# Minibinder mutants against a bacterial PilZ domain-containing protein

The target is a bacterial PilZ domain-containing protein.

Target sequence: MIAFGKKCPACNGHRLTARPRLSWLASLPTAQAYGCDECHQQIVVLFSLSVGIEHRHFVRKQLPPFFLVRIPGRTDQYARIKNISEGGLCFDQHYNAAPLPSRLLKLDLYNCNDGSSLEQLPAEIVTTTEQLLEINGLKTTVLNNCARFINLNQAQRKVLLSCLAQYGTAC

Starting binder sequence: PSAAERRFARNKEILTFFLGRAESRYRRGGVSAADLAEARRDYRDFIDSGSARDFRRAMRLLLRLAFN

The predicted pose of the binder on its target:
Amino acid sequence: MIAFGKKCPACNGHRLTARPRLSWLASLPTAQAYGCDECHQQIVVLFSLSVGIEHRHFVRKQLPPFFLVRIPGRTDQYARIKNISEGGLCFDQHYNAAPLPSRLLKLDLYNCNDGSSLEQLPAEIVTTTEQLLEINGLKTTVLNNCARFINLNQAQRKVLLSCLAQYGTAC
Amino acid sequence: PSAAERRFARNKEILTFFLGRAESRYRRGGVSAADLAEARRDYRDFIDSGSARDFRRAMRLLLRLAFN
């Protein structure tokens, strides 16, 4: 997708938020990365053109129940990972769980079967929704938190992808 | 501390968290006394051995008690 001028090529919106420079653009000093505030399209602005970058929706997968996410806070909490992808994860908390300390967190993933871990993943909570679940015949409110990973380094990304390939199953 | 010592400390922390959740549910009637006693035994066995086998046993039970 290509548009003339500095605008979103998908929706023609002009409200763009600057993003960190993509490493593969290092040889193009006039290239600037943006996200569209309206439709969330990733965009590279180069000269007088706005180019939509292919941004595939990451496929969400389930991990075996022995995978946990550690959520930092006043007292650390652990939750089962509801689903996960290259770009983020969702986890449930009890309604009365301690509030998250910040929208910006560093999350740890643990494989409790072999003791391996992927620690200190930068993430941002992007949605929190209340869900009513039936557990043992009783309705229970849980908070479903969905987080996106932010600027994973190459090593973190490699380990995450390996984990998803080895253990991930279709939701 | 060594990598093995960090793994043990992390695994103890995780088991301690879920054992506390199981104890809380027991007080509310959601976990049987027998299940809690078994979870406590499995926890102690892991503390004594530090083994992956004992960790998996304790985790399997505690996760069942937390989410079932």
């Amino acid at each position: 997708m290509i548009a003339f001028g500095k605008k979103c090529p998908a929706c023609n919106g002009h409200r763009l938020t600057a993003r960190p420079r993509l490493s593969w653009l290092a040889s193009l000093p006039t290239a600037q990365a943006y996200g569209c505030d309206e439709c969330h399209q990733q965009i590279v602005v180069l000269f007088s053109l706005s180019v939509g970058i292919e941004h595939r929706h990451f496929v969400r997968k389930q991990l075996p129940p022995f995978f946990l996410v550690r959520i930092p806070g006043r007292t650390d909490q652990y939750a089962r990972i509801k689903n996960i992808s290259e770009g983020g994860l969702c986890f449930d908390q009890h309604y009365n769980a301690a509030p998250l300390p910040s929208r910006l967190l560093k999350l740890d993933l643990y494989n409790c079967n072999d003791g391996s871990s992927l620690e200190q993943l930068p993430a941002e909570i992007v949605t929190t929704t209340e869900q009513l679940l039936e557990i043992n015949g009783l309705k229970t409110t849980v908070l479903n938190n969905c987080a996106r990973f932010i600027n994973l380094n190459q090593a973190q990304r490699k380990v995450l992808l390996s984990c998803l390939a080895q253990y991930g199953t279709a939701c | 501390p060594s990598a093995a010592e960090r793994r043990f400390a992390r695994n103890k922390e995780i088991l301690t968290f879920f054992l506390g959740r199981a104890e809380s549910r027991y007080r509310r009637g959601g976990v049987s006394a027998a299940d809690l006693a078994e979870a406590r035994r499995d926890y102690r066995d892991f503390i004594d051995s530090g083994s992956a086998r004992d960790f998996r046993r304790a985790m399997r039970l505690l996760l069942r008690l937390a989410f079932n």

All structures are computed, and every outcome is a prediction from the modeled interface rather than a measurement.

## 1. p.Phe18Trp

The binder mutant p.Phe18Trp scores below the starting design, which is the current lead. Phe18, on binder helix 1, rests against target Leu68 and Tyr78. The mutant cannot be placed reliably on the target, so its contacts are unknown, but the larger indole may not fit this hydrophobic patch.

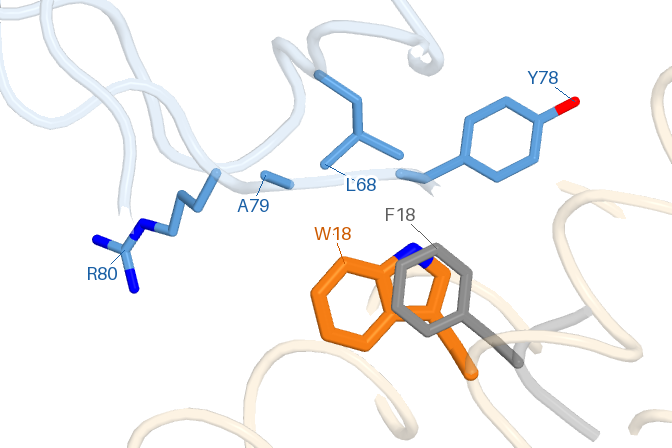
Binder p.Phe18Trp, with the old side chain in gray, the new one in orange, and target Leu68, Tyr78, Ala79 and Arg80 in blue. These views use one predicted model apiece and draw its polar contacts as dashes; the text counts only contacts that most of the models share.

## 2. p.Ile14Phe

With p.Ile14Phe, the binder scores below the current lead. Ile14 sits a turn earlier on helix 1, against target Tyr78 and Tyr110. No dependable model of the mutant complex emerges; a rigid ring is perhaps too bulky beside these tyrosines.

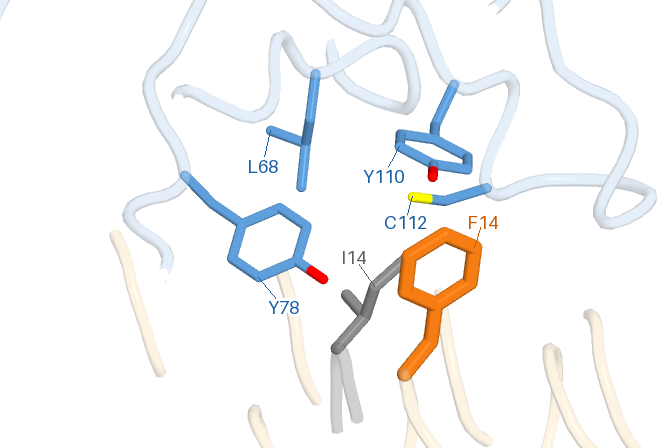
Binder p.Ile14Phe beside target Leu68, Tyr78, Tyr110 and Cys112.

## 3. p.Phe17Lys

The p.Phe17Lys mutant scores below the current lead. Binder Phe17, on helix 1, lies against target Gln77 and Tyr78. Where the lysine would sit is uncertain, but a flexible, charged chain is probably a poor substitute for a flat, nonpolar face.

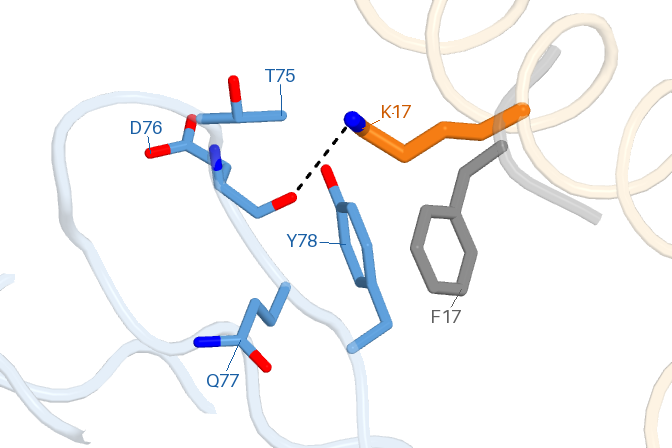
Binder p.Phe17Lys near target Asp76, Gln77 and Tyr78.

## 4. p.Arg10Phe

Carrying p.Arg10Phe, the design scores far below the current lead. On binder helix 1, Arg10 leans on target Tyr110, hydrogen-bonds to Ser117 and the Gly115 backbone, and forms a salt bridge with Glu119. The mutant's placement is unresolved, but phenylalanine can supply none of those polar interactions, which likely explains the drop.

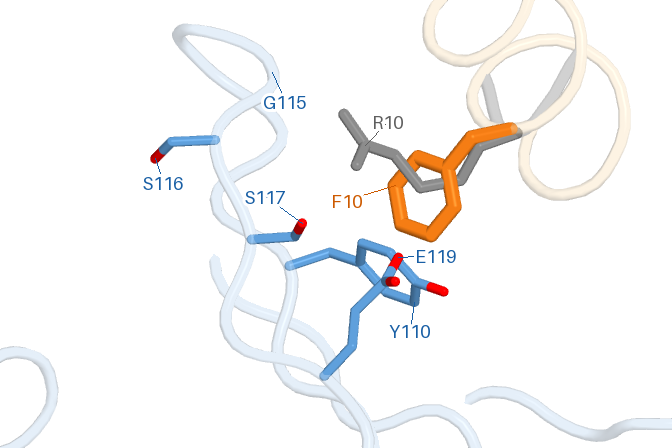
Binder p.Arg10Phe overlaid on the earlier pose, with target Tyr110, Gly115, Ser117 and Glu119.

## 5. p.Ile14Phe + p.Phe18Leu + p.Phe55Leu

Together, p.Ile14Phe + p.Phe18Leu + p.Phe55Leu score below the current lead. Binder Ile14 and Phe18 jointly cover target Leu68, Tyr78 and Tyr110, while binder Phe55 on helix 3 meets target Cys112. The new contacts cannot be assigned. Since p.Ile14Phe is unfavorable alone, the result says little about either leucine.

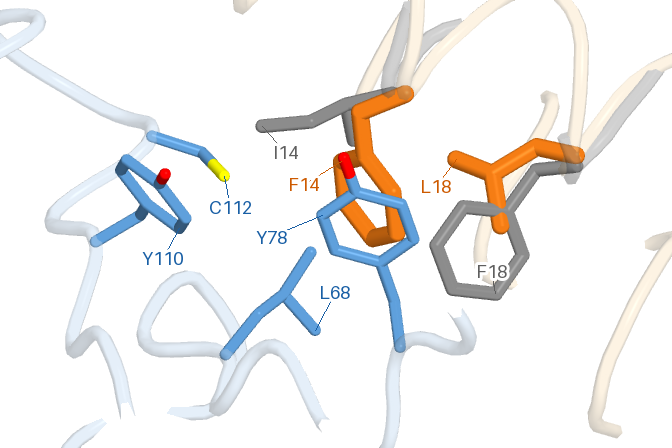
Binder p.Ile14Phe + p.Phe18Leu overlaid on the earlier pose, with target Leu68, Tyr78, Tyr110 and Cys112.

## 6. p.Arg7Asn + p.Leu63Glu + p.Phe67Arg

The combination p.Arg7Asn + p.Leu63Glu + p.Phe67Arg scores below the current lead. Binder Arg7, on helix 1, only grazes target Gly115. On binder helix 3, Leu63 brushes target Pro65, Phe66, Leu68 and Arg80, and binder Phe67 presses against that same arginine. The mutant has no trustworthy placement. Repulsion between the new Arg67 and target Arg80 is plausible, though no mutation is isolated here.

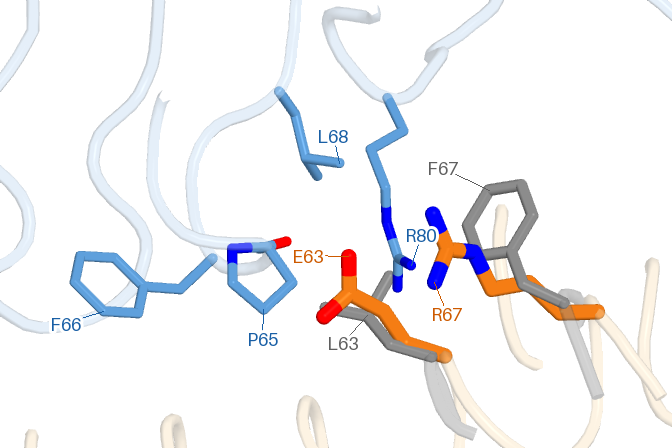
Binder p.Leu63Glu + p.Phe67Arg overlaid on the earlier pose, with target Pro65, Phe66, Leu68 and Arg80.

## 7. p.Phe67Tyr

The p.Phe67Tyr mutant scores above the current lead and replaces it. Where phenylalanine simply rests on target Arg80, tyrosine contacts both Arg80 and Asp92 and hydrogen-bonds to their backbones. The added hydroxyl appears to anchor the ring while preserving its packing.

The binder also shifts. Its Glu13 settles against target Tyr78, its Arg56 hydrogen-bonds to target Asn113, and its Leu63 closes on target Pro65. In exchange, binder Arg10 loses the salt bridge to target Glu119, and binder Ile14 its packing with target Tyr110.

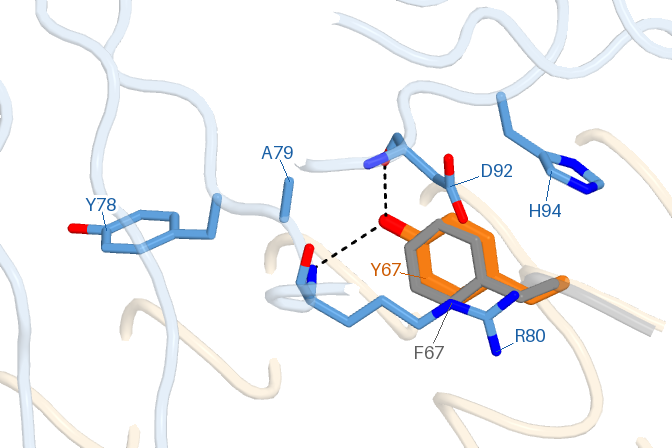
Binder p.Phe67Tyr, with the old binder overlaid on the new pose, beside target Arg80, Asp92 and His94.

## 8. p.Phe17Tyr

With p.Phe17Tyr, the design scores below the current lead. Either ring lies against target Gln77 and Tyr78, so the contacts do not explain the difference. Possibly the hydroxyl, which gains no hydrogen bond to the target, is costly to withdraw from water.

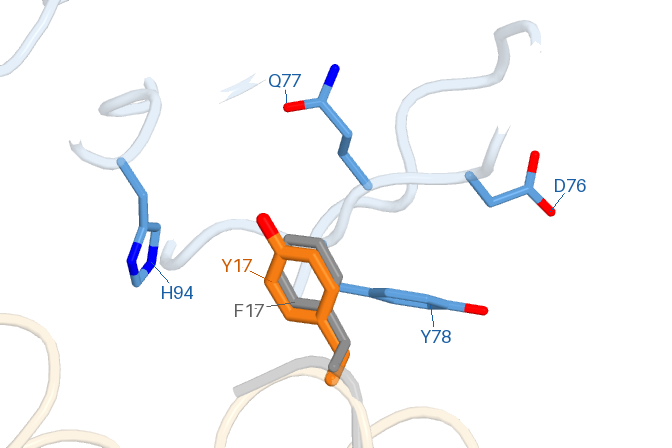
Binder p.Phe17Tyr with target Asp76, Gln77, Tyr78 and His94.

## 9. p.Glu13Leu

The mutation p.Glu13Leu scores below the current lead. Binder Glu13, on helix 1, touches and hydrogen-bonds to target Tyr78, although it sits near the like charge of target Asp76. Leucine removes that charge but hardly reaches Tyr78, and the binder's Ala66 backbone loses its hydrogen bond to target His94. These losses seem to outweigh the relief from repulsion.

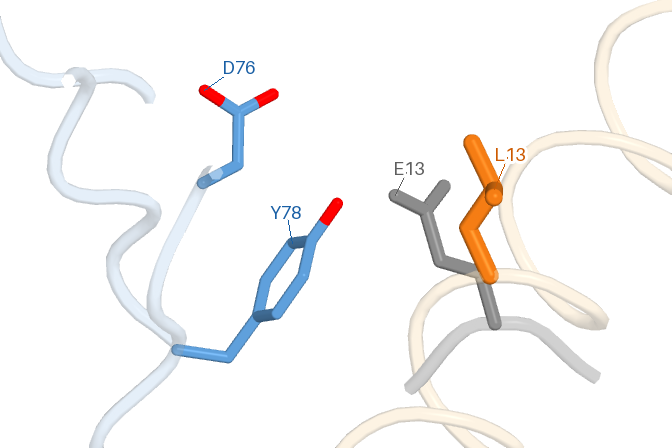
Binder p.Glu13Leu beside target Asp76 and Tyr78.

## 10. p.Arg7Glu + p.Phe18His + p.Tyr67Gln

Combined, p.Arg7Glu + p.Phe18His + p.Tyr67Gln score far below the current lead. Binder Arg7 only skims target Asp114 and Gly115, whereas binder Phe18 covers target Leu68 and Tyr78, and binder Tyr67 holds target Arg80 and Asp92. The mutant complex is too uncertain to read. Replacing both large rings with smaller polar groups is a likely cause, but the individual effects cannot be separated.

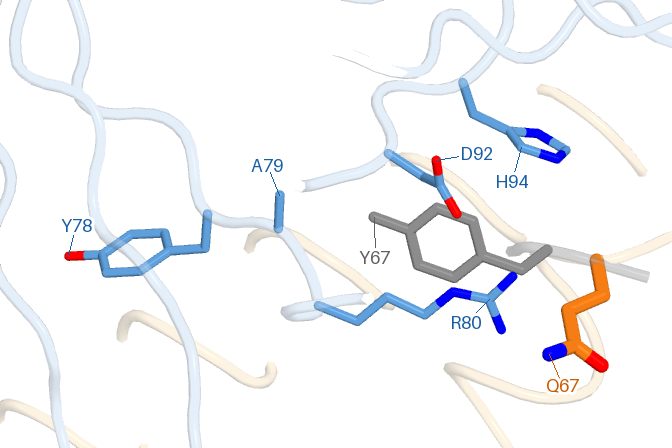
Binder p.Tyr67Gln overlaid on the earlier pose, with target Arg80, Asp92 and His94.

## 11. p.Arg21Ile

The binder with p.Arg21Ile scores above the current lead, and the mutation is carried forward. At this helix 1 position, both side chains rest on target His94; compact, nonpolar isoleucine may suit that ring better than a long cation.

Changes elsewhere are mixed and leave the cause unsettled. Binder Arg7 gains contact with target Asp114, binder Arg10 meets the like-charged target Arg70, and binder Arg56 loses a hydrogen bond to target Asn113.

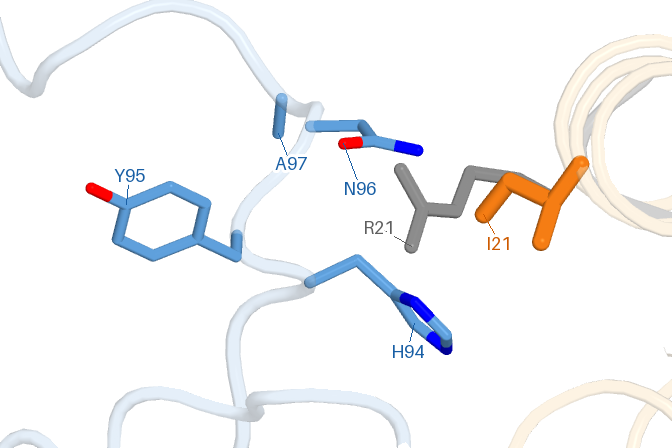
Binder p.Arg21Ile near target His94, Tyr95 and Asn96.

## 12. p.Glu13Ser

The p.Glu13Ser mutant scores above the current lead and takes its place. Serine keeps glutamate's packing and hydrogen bond with target Tyr78 without putting a negative charge beside target Asp76. Set against leucine, this suggests that removing the charge helps provided the Tyr78 contact survives.

Binder Arg56 and Met59 also gain packing with target Asn113 and Phe66, respectively. Binder Arg7 eases off target Asp114, and binder Arg10 gives up packing with target Arg70 and a hydrogen bond to Tyr78.

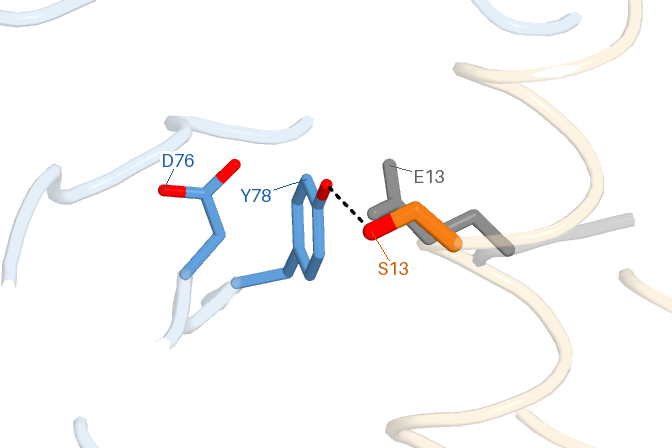
Binder p.Glu13Ser beside target Asp76 and Tyr78.

## 13. p.Arg10Thr + p.Phe17Ile + p.Arg60His

With p.Arg10Thr + p.Phe17Ile + p.Arg60His, the design scores far below the current lead. Binder Thr10 still meets target Tyr110 but lacks arginine's hydrogen bond to the Gly115 backbone. Binder Ile17 merely brushes target Asp76 and Tyr78, where phenylalanine covers Gln77 and Tyr78. On helix 3, position 60 trades target Phe66 for Pro65.

Binder Ser13 loses its hold on target Tyr78, and binder Arg25 its packing with target Ile135. New hydrogen bonds from binder Asn11 and Ser24 to the target's Cys112 backbone and Tyr95 evidently do not compensate. A looser helix 1 is the probable cause, with no single mutation identifiable.

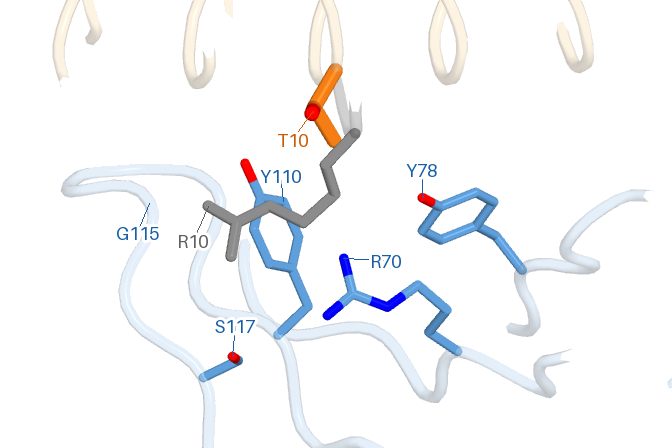
Binder p.Arg10Thr with target Tyr78, Tyr110, Gly115 and Ser117.

## 14. p.Tyr67Arg

On its own, p.Tyr67Arg scores far below the current lead. It removes the ring and hydroxyl that engage target Arg80 and Asp92. No reliable arrangement is predicted for the mutant, but a positive charge near Arg80 may compound that loss.

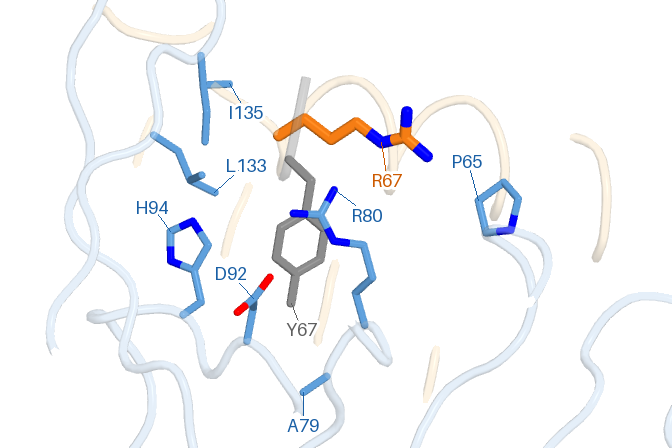
Binder p.Tyr67Arg overlaid on the earlier pose, with target Arg80, Asp92, His94 and Ile135.

## 15. p.Arg25Leu + p.Leu63Gly + p.Asn68Asp

The mutant p.Arg25Leu + p.Leu63Gly + p.Asn68Asp scores above the current lead, and all three mutations are kept. On binder helix 1, Leu25 gives up arginine's hydrogen bond to the target Ile135 backbone but retains nonpolar contact with that residue. On helix 3, Gly63 replaces a loosely engaged leucine, and its backbone hydrogen-bonds to target Arg80. In the binder's terminal loop, Asp68 exchanges a backbone hydrogen bond with target Asn136 for a salt bridge to Arg80.

Binder Arg28 gains packing with target Leu138 and a hydrogen bond to Thr140, while binder Met59 moves from target Phe66 to Leu68. Better polar pairing around Arg80 may explain the gain, but the credit belongs to the whole set.

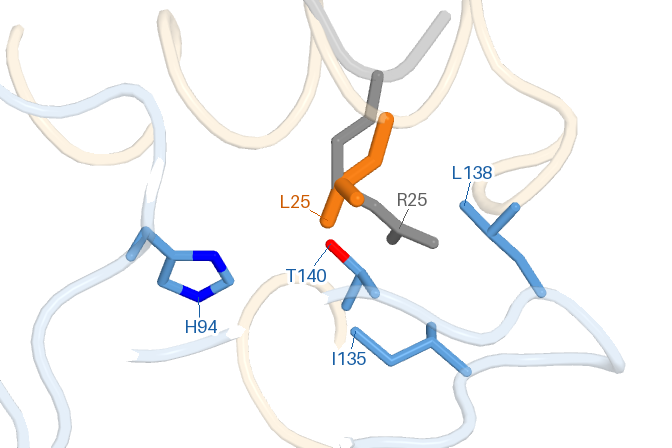
Binder p.Arg25Leu near target His94, Ile135, Leu138 and Thr140.

## 16. p.Tyr67Asp

With p.Tyr67Asp, the binder scores far below the current lead. Its Tyr67 now touches target His94 as well as Arg80 and Asp92. The mutant's contacts are undetermined, but aspartate is probably too short to reach the same backbone groups and may be repelled by Asp92.

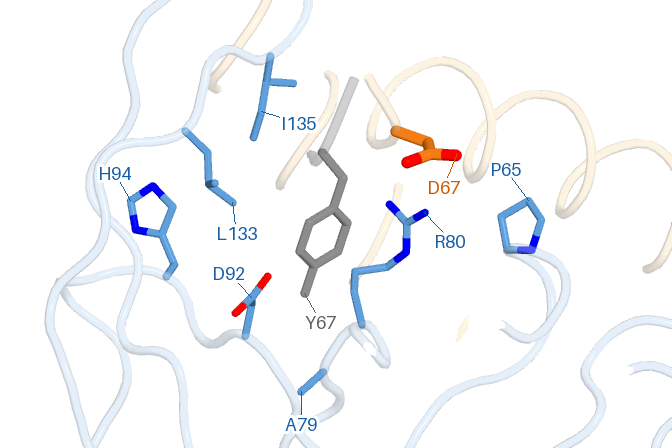
Binder p.Tyr67Asp with target Arg80, Asp92, His94 and Ile135.

## 17. p.Arg56Glu

The charge reversal p.Arg56Glu scores far below the current lead. On binder helix 3, Arg56 lies along target Asn113 and hydrogen-bonds to its backbone; the shorter glutamate scarcely reaches it. Binder Arg7 gains contact with target Gly115, but binder Met59 leaves target Cys112 and binder Asp68 loses its salt bridge to target Arg80. Arg56 may therefore help seat the whole helix.

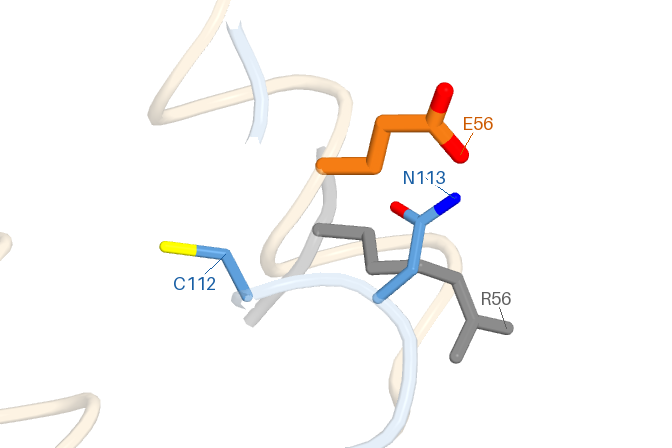
Binder p.Arg56Glu beside target Cys112 and Asn113.

## 18. p.Ile21Pro

The p.Ile21Pro mutant scores below the current lead. Proline still meets target His94, but it lacks a backbone amide hydrogen and may distort helix 1. Scattered changes fit that reading. Binder Arg28 gains a hydrogen bond to the target Lys139 backbone, and target Asn136 bonds to the backbones of binder Leu65 and Asp68 instead of Gly30. Binder Met59 and Tyr67 lose packing with target Cys112 and Asp92, respectively.

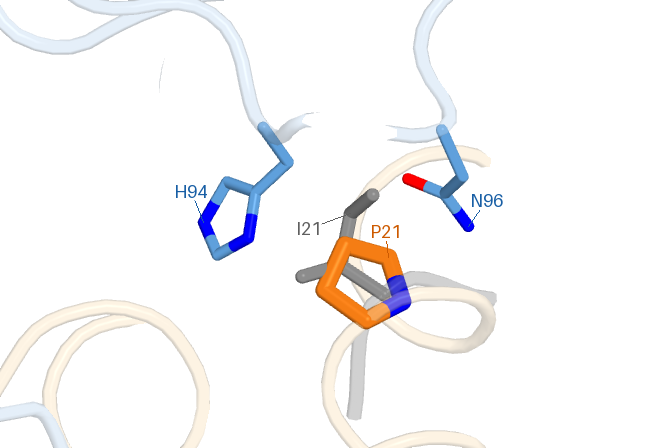
Binder p.Ile21Pro near target His94 and Asn96.

## The best design and what the predictions favor

Mutant 15 is the best overall and scores far above the start. It carries p.Glu13Ser + p.Arg21Ile + p.Arg25Leu + p.Leu63Gly + p.Phe67Tyr + p.Asn68Asp.

Final binder sequence: PSAAERRFARNKSILTFFLGIAESLYRRGGVSAADLAEARRDYRDFIDSGSARDFRRAMRLLGRLAYD

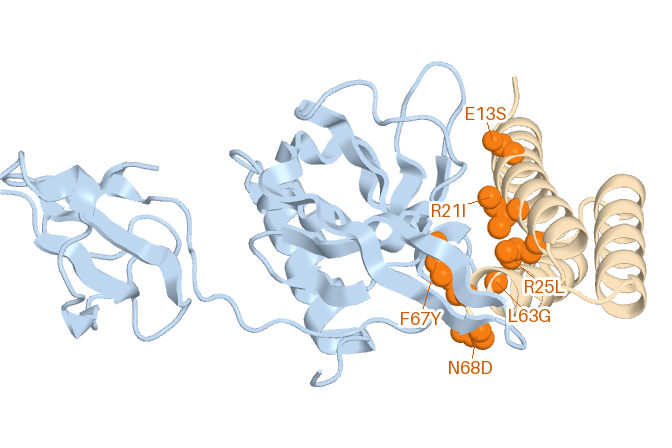
The final complex, with the target pale blue, the binder pale orange and the side chains that differ from the start as orange spheres.

On binder helix 1, the predictions favor a nonpolar face of Ile14, Phe17 and Phe18 around target Tyr78. Beside it they prefer a long hydrogen-bond donor, Arg10, reaching the target Gly115 backbone, and a small, neutral hydrogen-bonding residue, Ser13, near target Asp76. Isoleucine at 21 suits target His94.

On binder helix 3, they favor Tyr67 bonding to the backbones of target Arg80 and Asp92, and binder Arg56 reaching target Asn113. Binder Leu25, Gly63 and Asp68 are supported only as a group.

The predictions weigh most heavily against arginine or aspartate at binder position 67, glutamate at 56 and phenylalanine at 10. They also disfavor extra bulk at 14 or 18, added polarity at 17, leucine at 13 and proline at 21.